# Shaping a minibinder for a universal stress protein

The target was a universal stress protein from Pseudomonadota.

Target sequence: MYKKILVAVDISEADVTQLALDAAVALAKVAQDAQLRLINVQPLVPVAFIDYIPPNFDEEMREATEKDLAGLRGKISYPAERVSSIVRFGAVYPEVLAEAEEWDADLIVVGSHRPTMATYLLGSNAKTIVRHAKCSVLVVRK

Starting binder: QISYLSDEKYKKAKKAFKKFLKKDKDFEDNLKEFPNFLKSAARRAKKGELSSESAEFIKELFYIYKEVVGDDDEFDELSKLLKELKQ

None of these binders was made or tested, and every structure and binding effect was computed.

## The hydrophobic center

The first step put valine in place of the binder's Leu5 and Phe37, and methionine in place of Leu50. On the target, Leu5 had touched Tyr52; Phe37 had covered Pro43, Val45, Pro46 and Phe57; and Leu50 had met Glu60. In the prediction, the trio seemed unfavorable to binding, so the starting design remained the current lead. Met50 reached more of the target, but Val5 lost contact and Val37 kept only Pro43, probably leaving a hydrophobic patch uncovered.

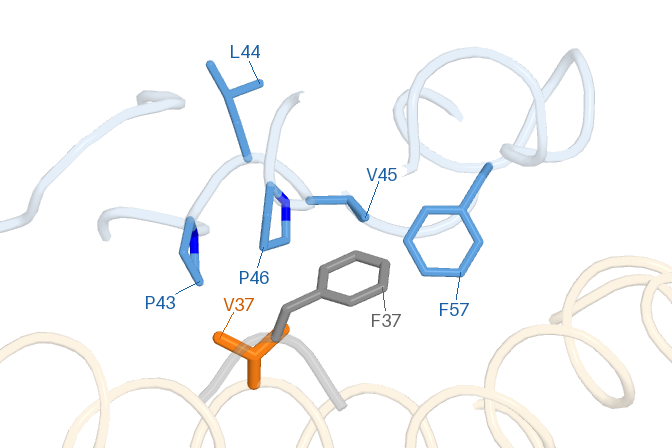
Valine (orange) in place of binder Phe37 (gray), with target Pro43, Val45, Pro46 and Phe57 (blue). The close-ups each come from a single predicted structure, whose polar contacts are dashed; only those that persist from model to model count as bonds in the text.

Next came leucine in place of Phe34 and Ile64, both touching target Phe49, and valine in place of binder Phe57, which spanned target Tyr52, Ile53, Pro54 and Phe57. Modeling suggested a less potent binder than the current lead. Leu34 preserved its contacts, Leu64 disengaged, and Val57 held only Ile53 and Pro54, perhaps for lack of reach.

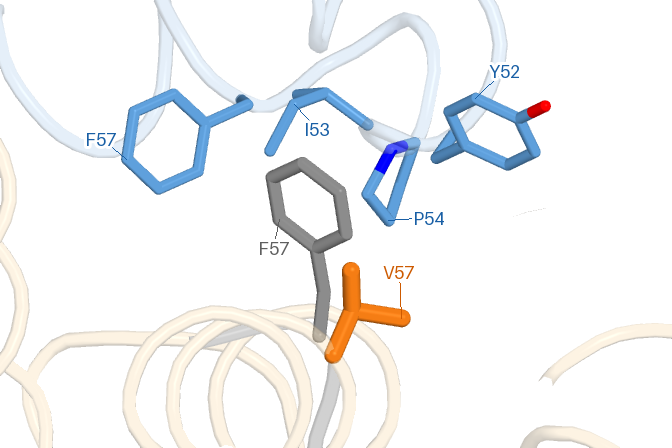
Valine in place of binder Phe57, with target Tyr52, Ile53, Pro54 and Phe57.

Step three put tryptophan in place of Tyr4, methionine in place of Ala13 and leucine in place of Ser54. Tyr4 had touched target Pro54, Ala13 had met Phe49 and Tyr52, and Ser54 had hydrogen-bonded to Glu60. The modeled complex was destabilized. Met13 kept its partners, but Trp4 lost contact and Leu54 forfeited the hydrogen bond, either of which could have hurt.

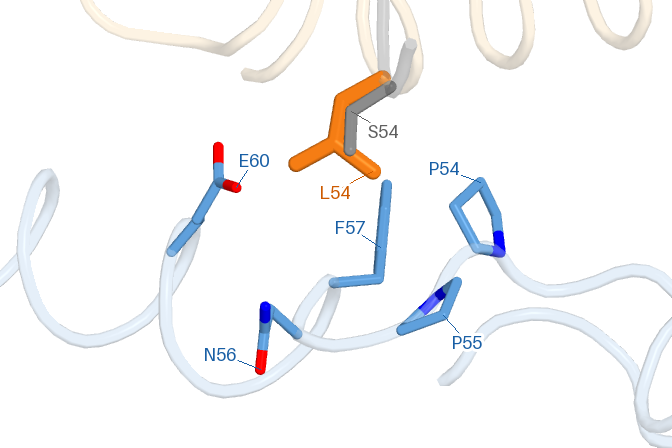
Leucine in place of binder Ser54, with target Pro54, Phe57 and Glu60.

## The target's helix from Phe57 to Asp68

Binder Arg44 lay along target Met61, Ala64 and Thr65 and formed a salt bridge with Asp68. Step four put tyrosine in its place and, away from the target, alanine in place of Pro35 and phenylalanine in place of Leu78. As modeled, this design plausibly bound better, and it became the current lead. Tyr44 lay against all four target residues, hydrogen-bonding to Thr65 and Asp68. A ring tipped with a hydroxyl may suit this partly polar surface, though its contribution was not isolated.

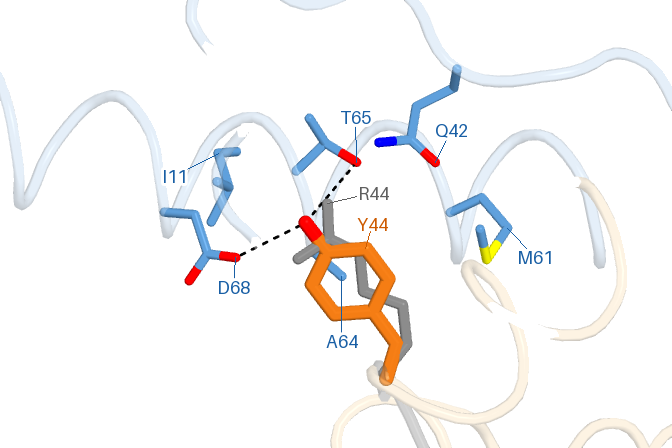
Tyrosine in place of binder Arg44, with target Met61, Ala64, Thr65 and Asp68.

Then came arginine in place of Lys12, beside target Tyr52; leucine in place of Phe37, on the hydrophobic patch; and histidine in place of Leu50, against target Glu60 and Met61. Predicted affinity trailed that of the current lead. His50 gained a hydrogen bond to Glu60, but Leu37 lost target Pro46 and Phe57, which may have outweighed it.

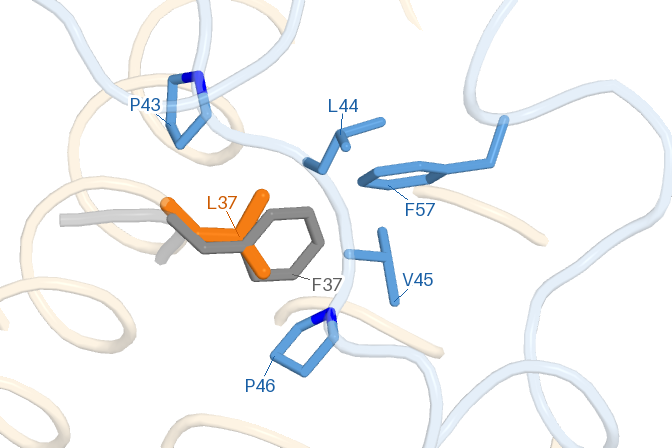
Leucine in place of binder Phe37, with target Pro43, Val45, Pro46 and Phe57.

Step six repeated leucine in place of Phe37, adding tryptophan in place of binder Phe57, on target Tyr52 through Pro54, and serine in place of Ile58, on target Phe57. The combination appeared unfavorable to predicted binding. Trp57 hydrogen-bonded to the Tyr52 backbone, but Leu37 lost both target prolines and Ser58 only grazed its partner. Thinner hydrophobic packing was a likely cost.

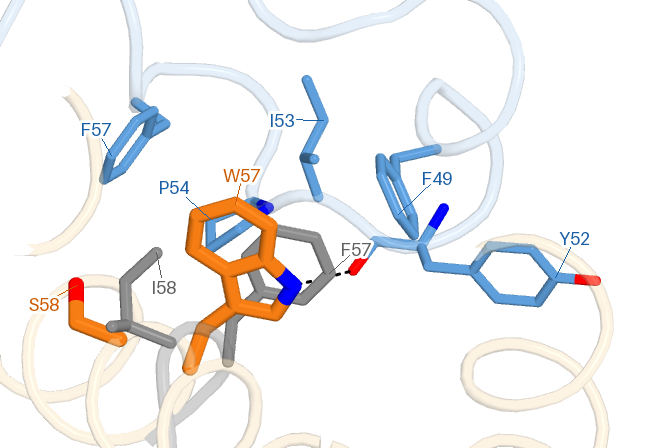
Tryptophan and serine in place of binder Phe57 and Ile58, with target Tyr52, Pro54 and Phe57.

The next step put tryptophan in place of Phe34, on target Phe49, and tyrosine in place of both Arg43, paired with target Asp68, and Leu50, on target Glu60 and Met61. The calculation suggested a far less potent binder. Every new ring found contacts, yet the salt bridge vanished, and binder Ala41 and Tyr44 lost Met61. The added bulk may have disturbed the fit.

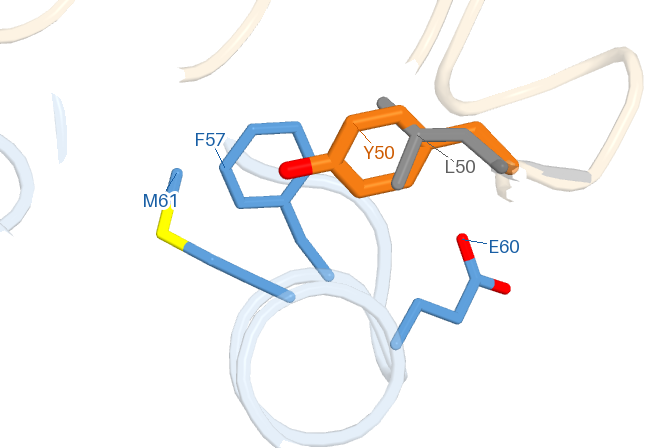
Tyrosine in place of binder Leu50, with target Phe57, Glu60 and Met61.

Step eight brought serine in place of Ala13, against target Phe49 and Tyr52; asparagine in place of Tyr44, bonded to target Thr65 and Asp68; and threonine in place of Ser51, bonded to target Glu60. When modeled, the complex lost stability. Ser13 and Thr51 preserved their interactions, whereas Asn44, apparently too short, reached only Met61 and Ala64. Binder Arg43 also lost its salt bridge.

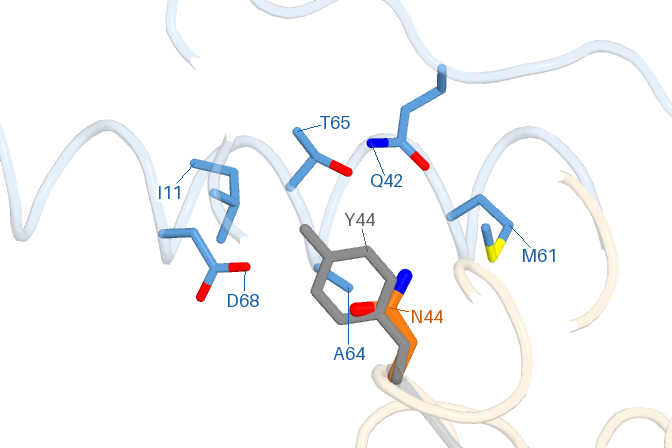
Asparagine in place of binder Tyr44, with target Met61, Ala64, Thr65 and Asp68.

## Along the binder's second helix

Step nine put valine in place of Glu33, which brushed target Pro46, plus tyrosine in place of Leu38 and alanine in place of Lys39, neither in steady contact. By prediction, the binder plausibly held the target better, and all three mutations passed into the current lead. None of the new side chains made a lasting target contact, so the interface did not explain the gain.

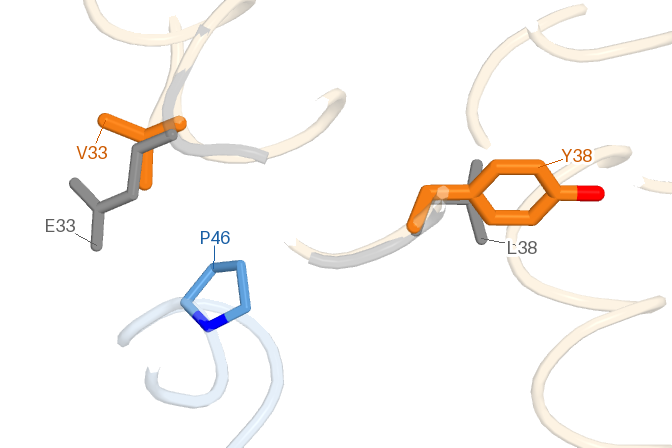
Valine and tyrosine in place of binder Glu33 and Leu38, with target Pro46.

Next came tryptophan in place of both Ser40, hydrogen-bonded to target Gln42, and Tyr44, bonded to target Thr65 and Asp68, with isoleucine in place of binder Phe57, on target Tyr52 through Pro54. Computed affinity fell far below the current lead's. The tryptophans reached target Ile11 but made none of those hydrogen bonds, and Ile57 retained only Pro54. Extra surface apparently could not repay those losses.

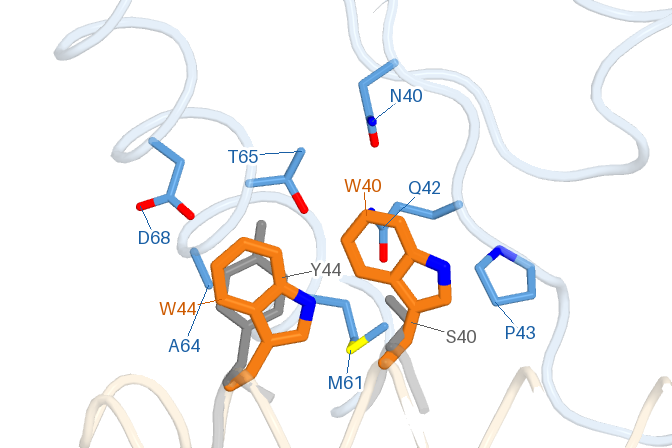
Tryptophan in place of binder Ser40 and Tyr44, with target Gln42, Pro43, Thr65 and Asp68.

## The rim and the aromatic patch

Step eleven put arginine in place of Lys9 and glutamate in place of Lys12, both touching target Tyr52, and aspartate in place of Glu49, paired with target Lys67. These seemed inconsequential for predicted binding. Those contacts all survived, perhaps explaining the tie, although Arg9 added a hydrogen bond to the backbone of target Asp51.

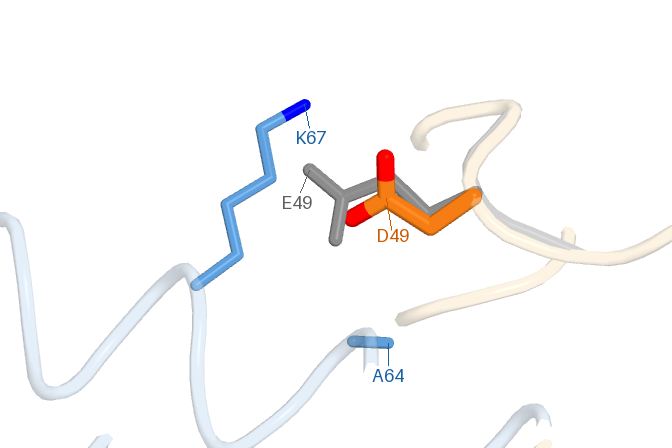
Aspartate in place of binder Glu49, with target Ala64 and Lys67.

Then came glutamate in place of Lys32, which grazed target Leu121; leucine in place of Phe37, on the hydrophobic patch; and tyrosine in place of binder Phe57, on target Tyr52 through Pro54. Modeling pointed to much lower potency. Glu32 met target Leu122 and Tyr57 bonded to the backbone of target Phe49. However, Leu37 lost target Val45 and Pro46, and binder Ala13 and Phe34 lost Phe49, suggesting a loosened center.

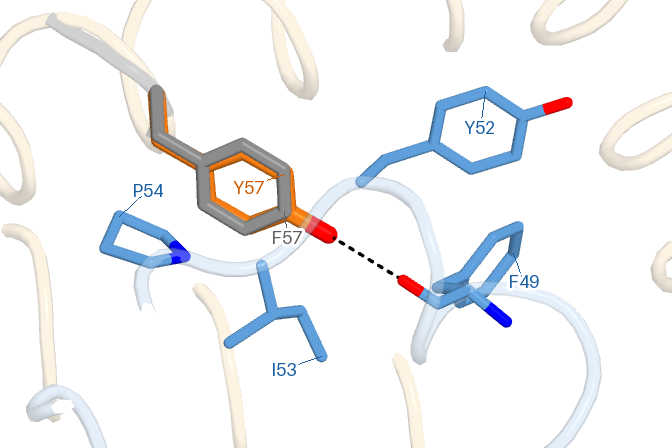
Tyrosine in place of binder Phe57, with target Phe49, Tyr52, Ile53 and Pro54.

Step thirteen put histidine in place of Ser3, which had no steady partner; glutamate in place of Lys12, on target Tyr52; and phenylalanine in place of Ala13, on target Phe49 and Tyr52. Modeled stability was essentially unaffected. His3 stayed free and the other two kept their partners, so position 13 apparently had room for a ring.

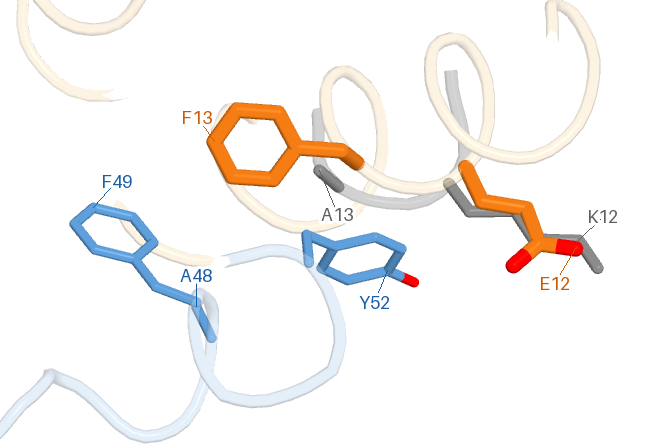
Phenylalanine and glutamate in place of binder Ala13 and Lys12, with target Ala48, Phe49 and Tyr52.

Next came glutamine in place of Phe37, on the hydrophobic patch; aspartate in place of Glu53, skimming target Pro54; and leucine in place of Phe78, now touching target Leu121. As modeled, this design plausibly bound far worse. Asp53 changed little, Leu78 lost contact, and Gln37 kept only target Pro43, hydrogen-bonding to its backbone. A polar amide was probably a poor cover for that patch.

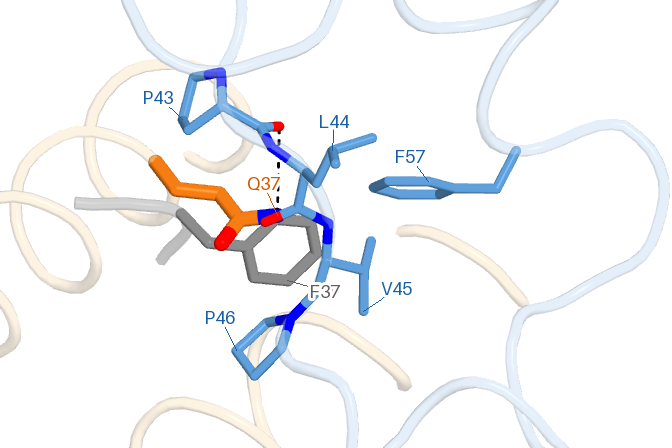
Glutamine in place of binder Phe37, with target Pro43, Val45, Pro46 and Phe57.

Step fifteen revisited arginine in place of Lys9, on target Tyr52, and aspartate in place of Glu49, paired with target Lys67, adding serine in place of Tyr63, clear of the target. Predicted affinity roughly equaled the current lead's. Arg9 again bonded to target Asp51, and Asp49 kept the salt bridge while touching target Ala64. These positions appeared tolerant of mutations that preserved charge.

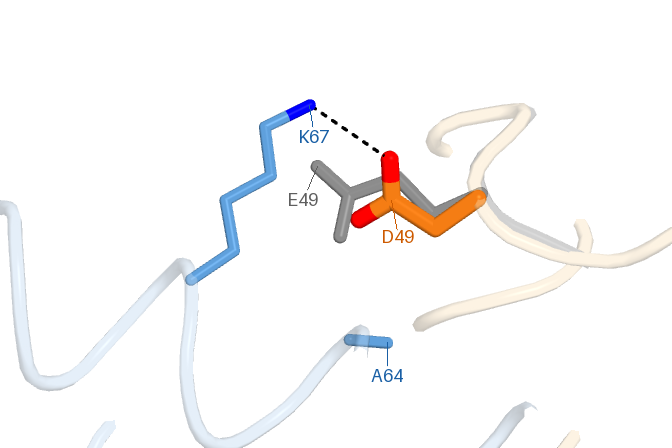
Aspartate in place of binder Glu49, beside target Ala64 and Lys67.

## Around the target's Phe49 and Met61

Step sixteen combined arginine in place of Lys9, asparagine in place of Phe34 and valine in place of Ala41. The originals had touched target Tyr52, Phe49 and Met61, respectively. The set seemed strongly unfavorable to predicted binding. Arg9 kept Tyr52, Asn34 traded Phe49 for target Pro46, and Val41 added target Phe57. Lost aromatic packing or crowding by valine could have been responsible.

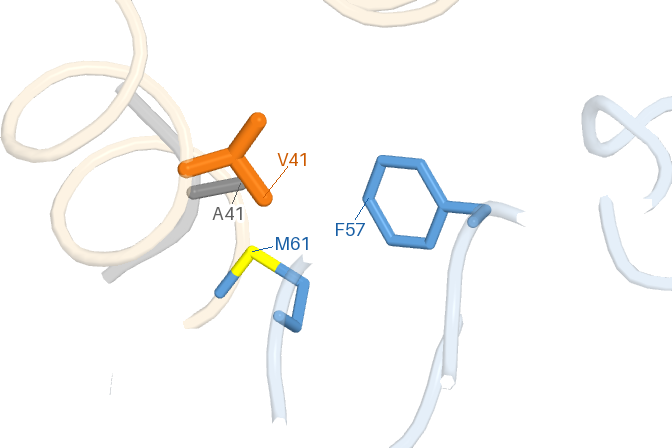
Valine in place of binder Ala41, with target Phe57 and Met61.

Then came valine in place of Ala16, alanine in place of Asn36 and isoleucine in place of Leu61, which had touched target Ala48, Pro43 and Phe49, respectively. The calculation suggested lower potency than the current lead's. All three contacts persisted, leaving the decline unexplained.

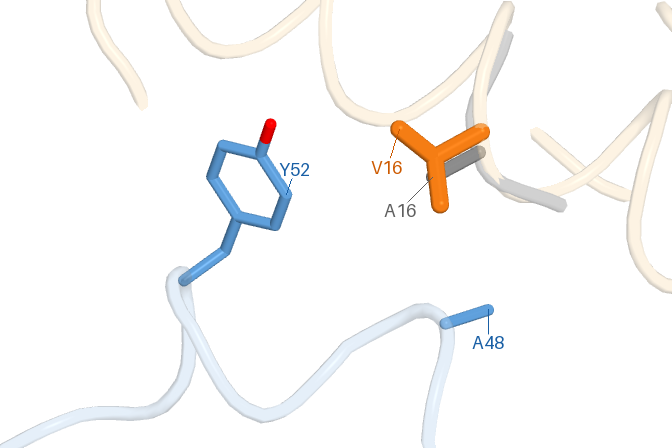
Valine in place of binder Ala16, with target Ala48 and Tyr52.

Step eighteen put leucine in place of both Ser40, bonded to target Gln42, and binder Phe57, on target Tyr52 through Pro54, with serine in place of Glu53, which skimmed Pro54. The modeled complex was destabilized. Ser53 changed little, Leu40 gained target Met61 but lost the hydrogen bond, and Leu57 lost Tyr52. Those losses, with that of binder Arg43's salt bridge, probably contributed.

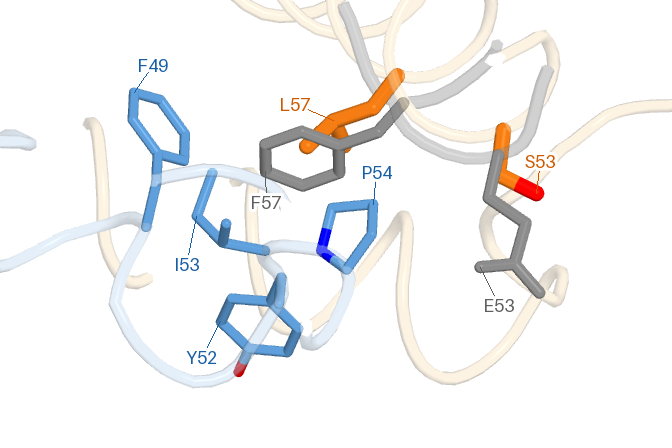
Leucine and serine in place of binder Phe57 and Glu53, with target Tyr52, Ile53 and Pro54.

## The whole interface

The best design emerged from step nine and was predicted to bind far better than the start, with a confidently modeled interface. It carried Ala35, Tyr44 and Phe78 from step four, plus Val33, Tyr38 and Ala39.

Final binder: QISYLSDEKYKKAKKAFKKFLKKDKDFEDNLKVFANFYASAARYAKKGELSSESAEFIKELFYIYKEVVGDDDEFDEFSKLLKELKQ

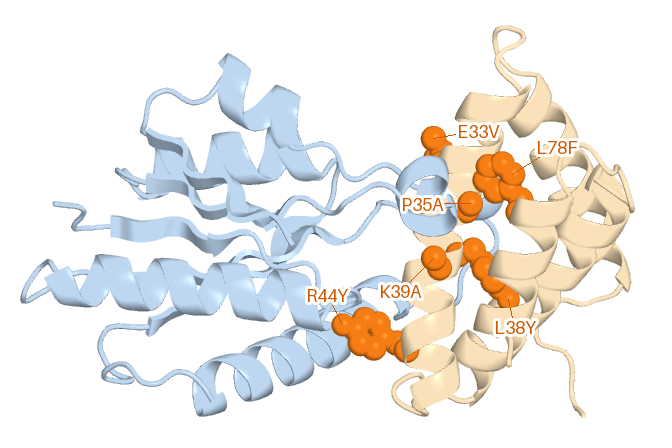
The final complex, with the target pale blue, the binder pale orange and side chains differing from the start as orange spheres.

So what did this target want? Mutations always came in groups, so each lesson remained an inference. The predictions favored phenylalanine at binder positions 34, 37 and 57, covering the target's Phe49, its patch around Val45, and its stretch from Tyr52 to Pro54, respectively. Every design that replaced one fared worse, even with another aromatic ring.

Around that center, they favored tyrosine at binder position 44, bonding to target Thr65 and Asp68, with Arg43 and Lys47 supplying positive charge nearby. Small hydroxyl side chains suited position 40, facing target Gln42, and positions 51 and 54, facing target Glu60. Binder positions 9, 12, 13 and 49 looked more forgiving. The predictions argued against shrinking the central rings, making them polar, or trading hydrogen bonds for bulk.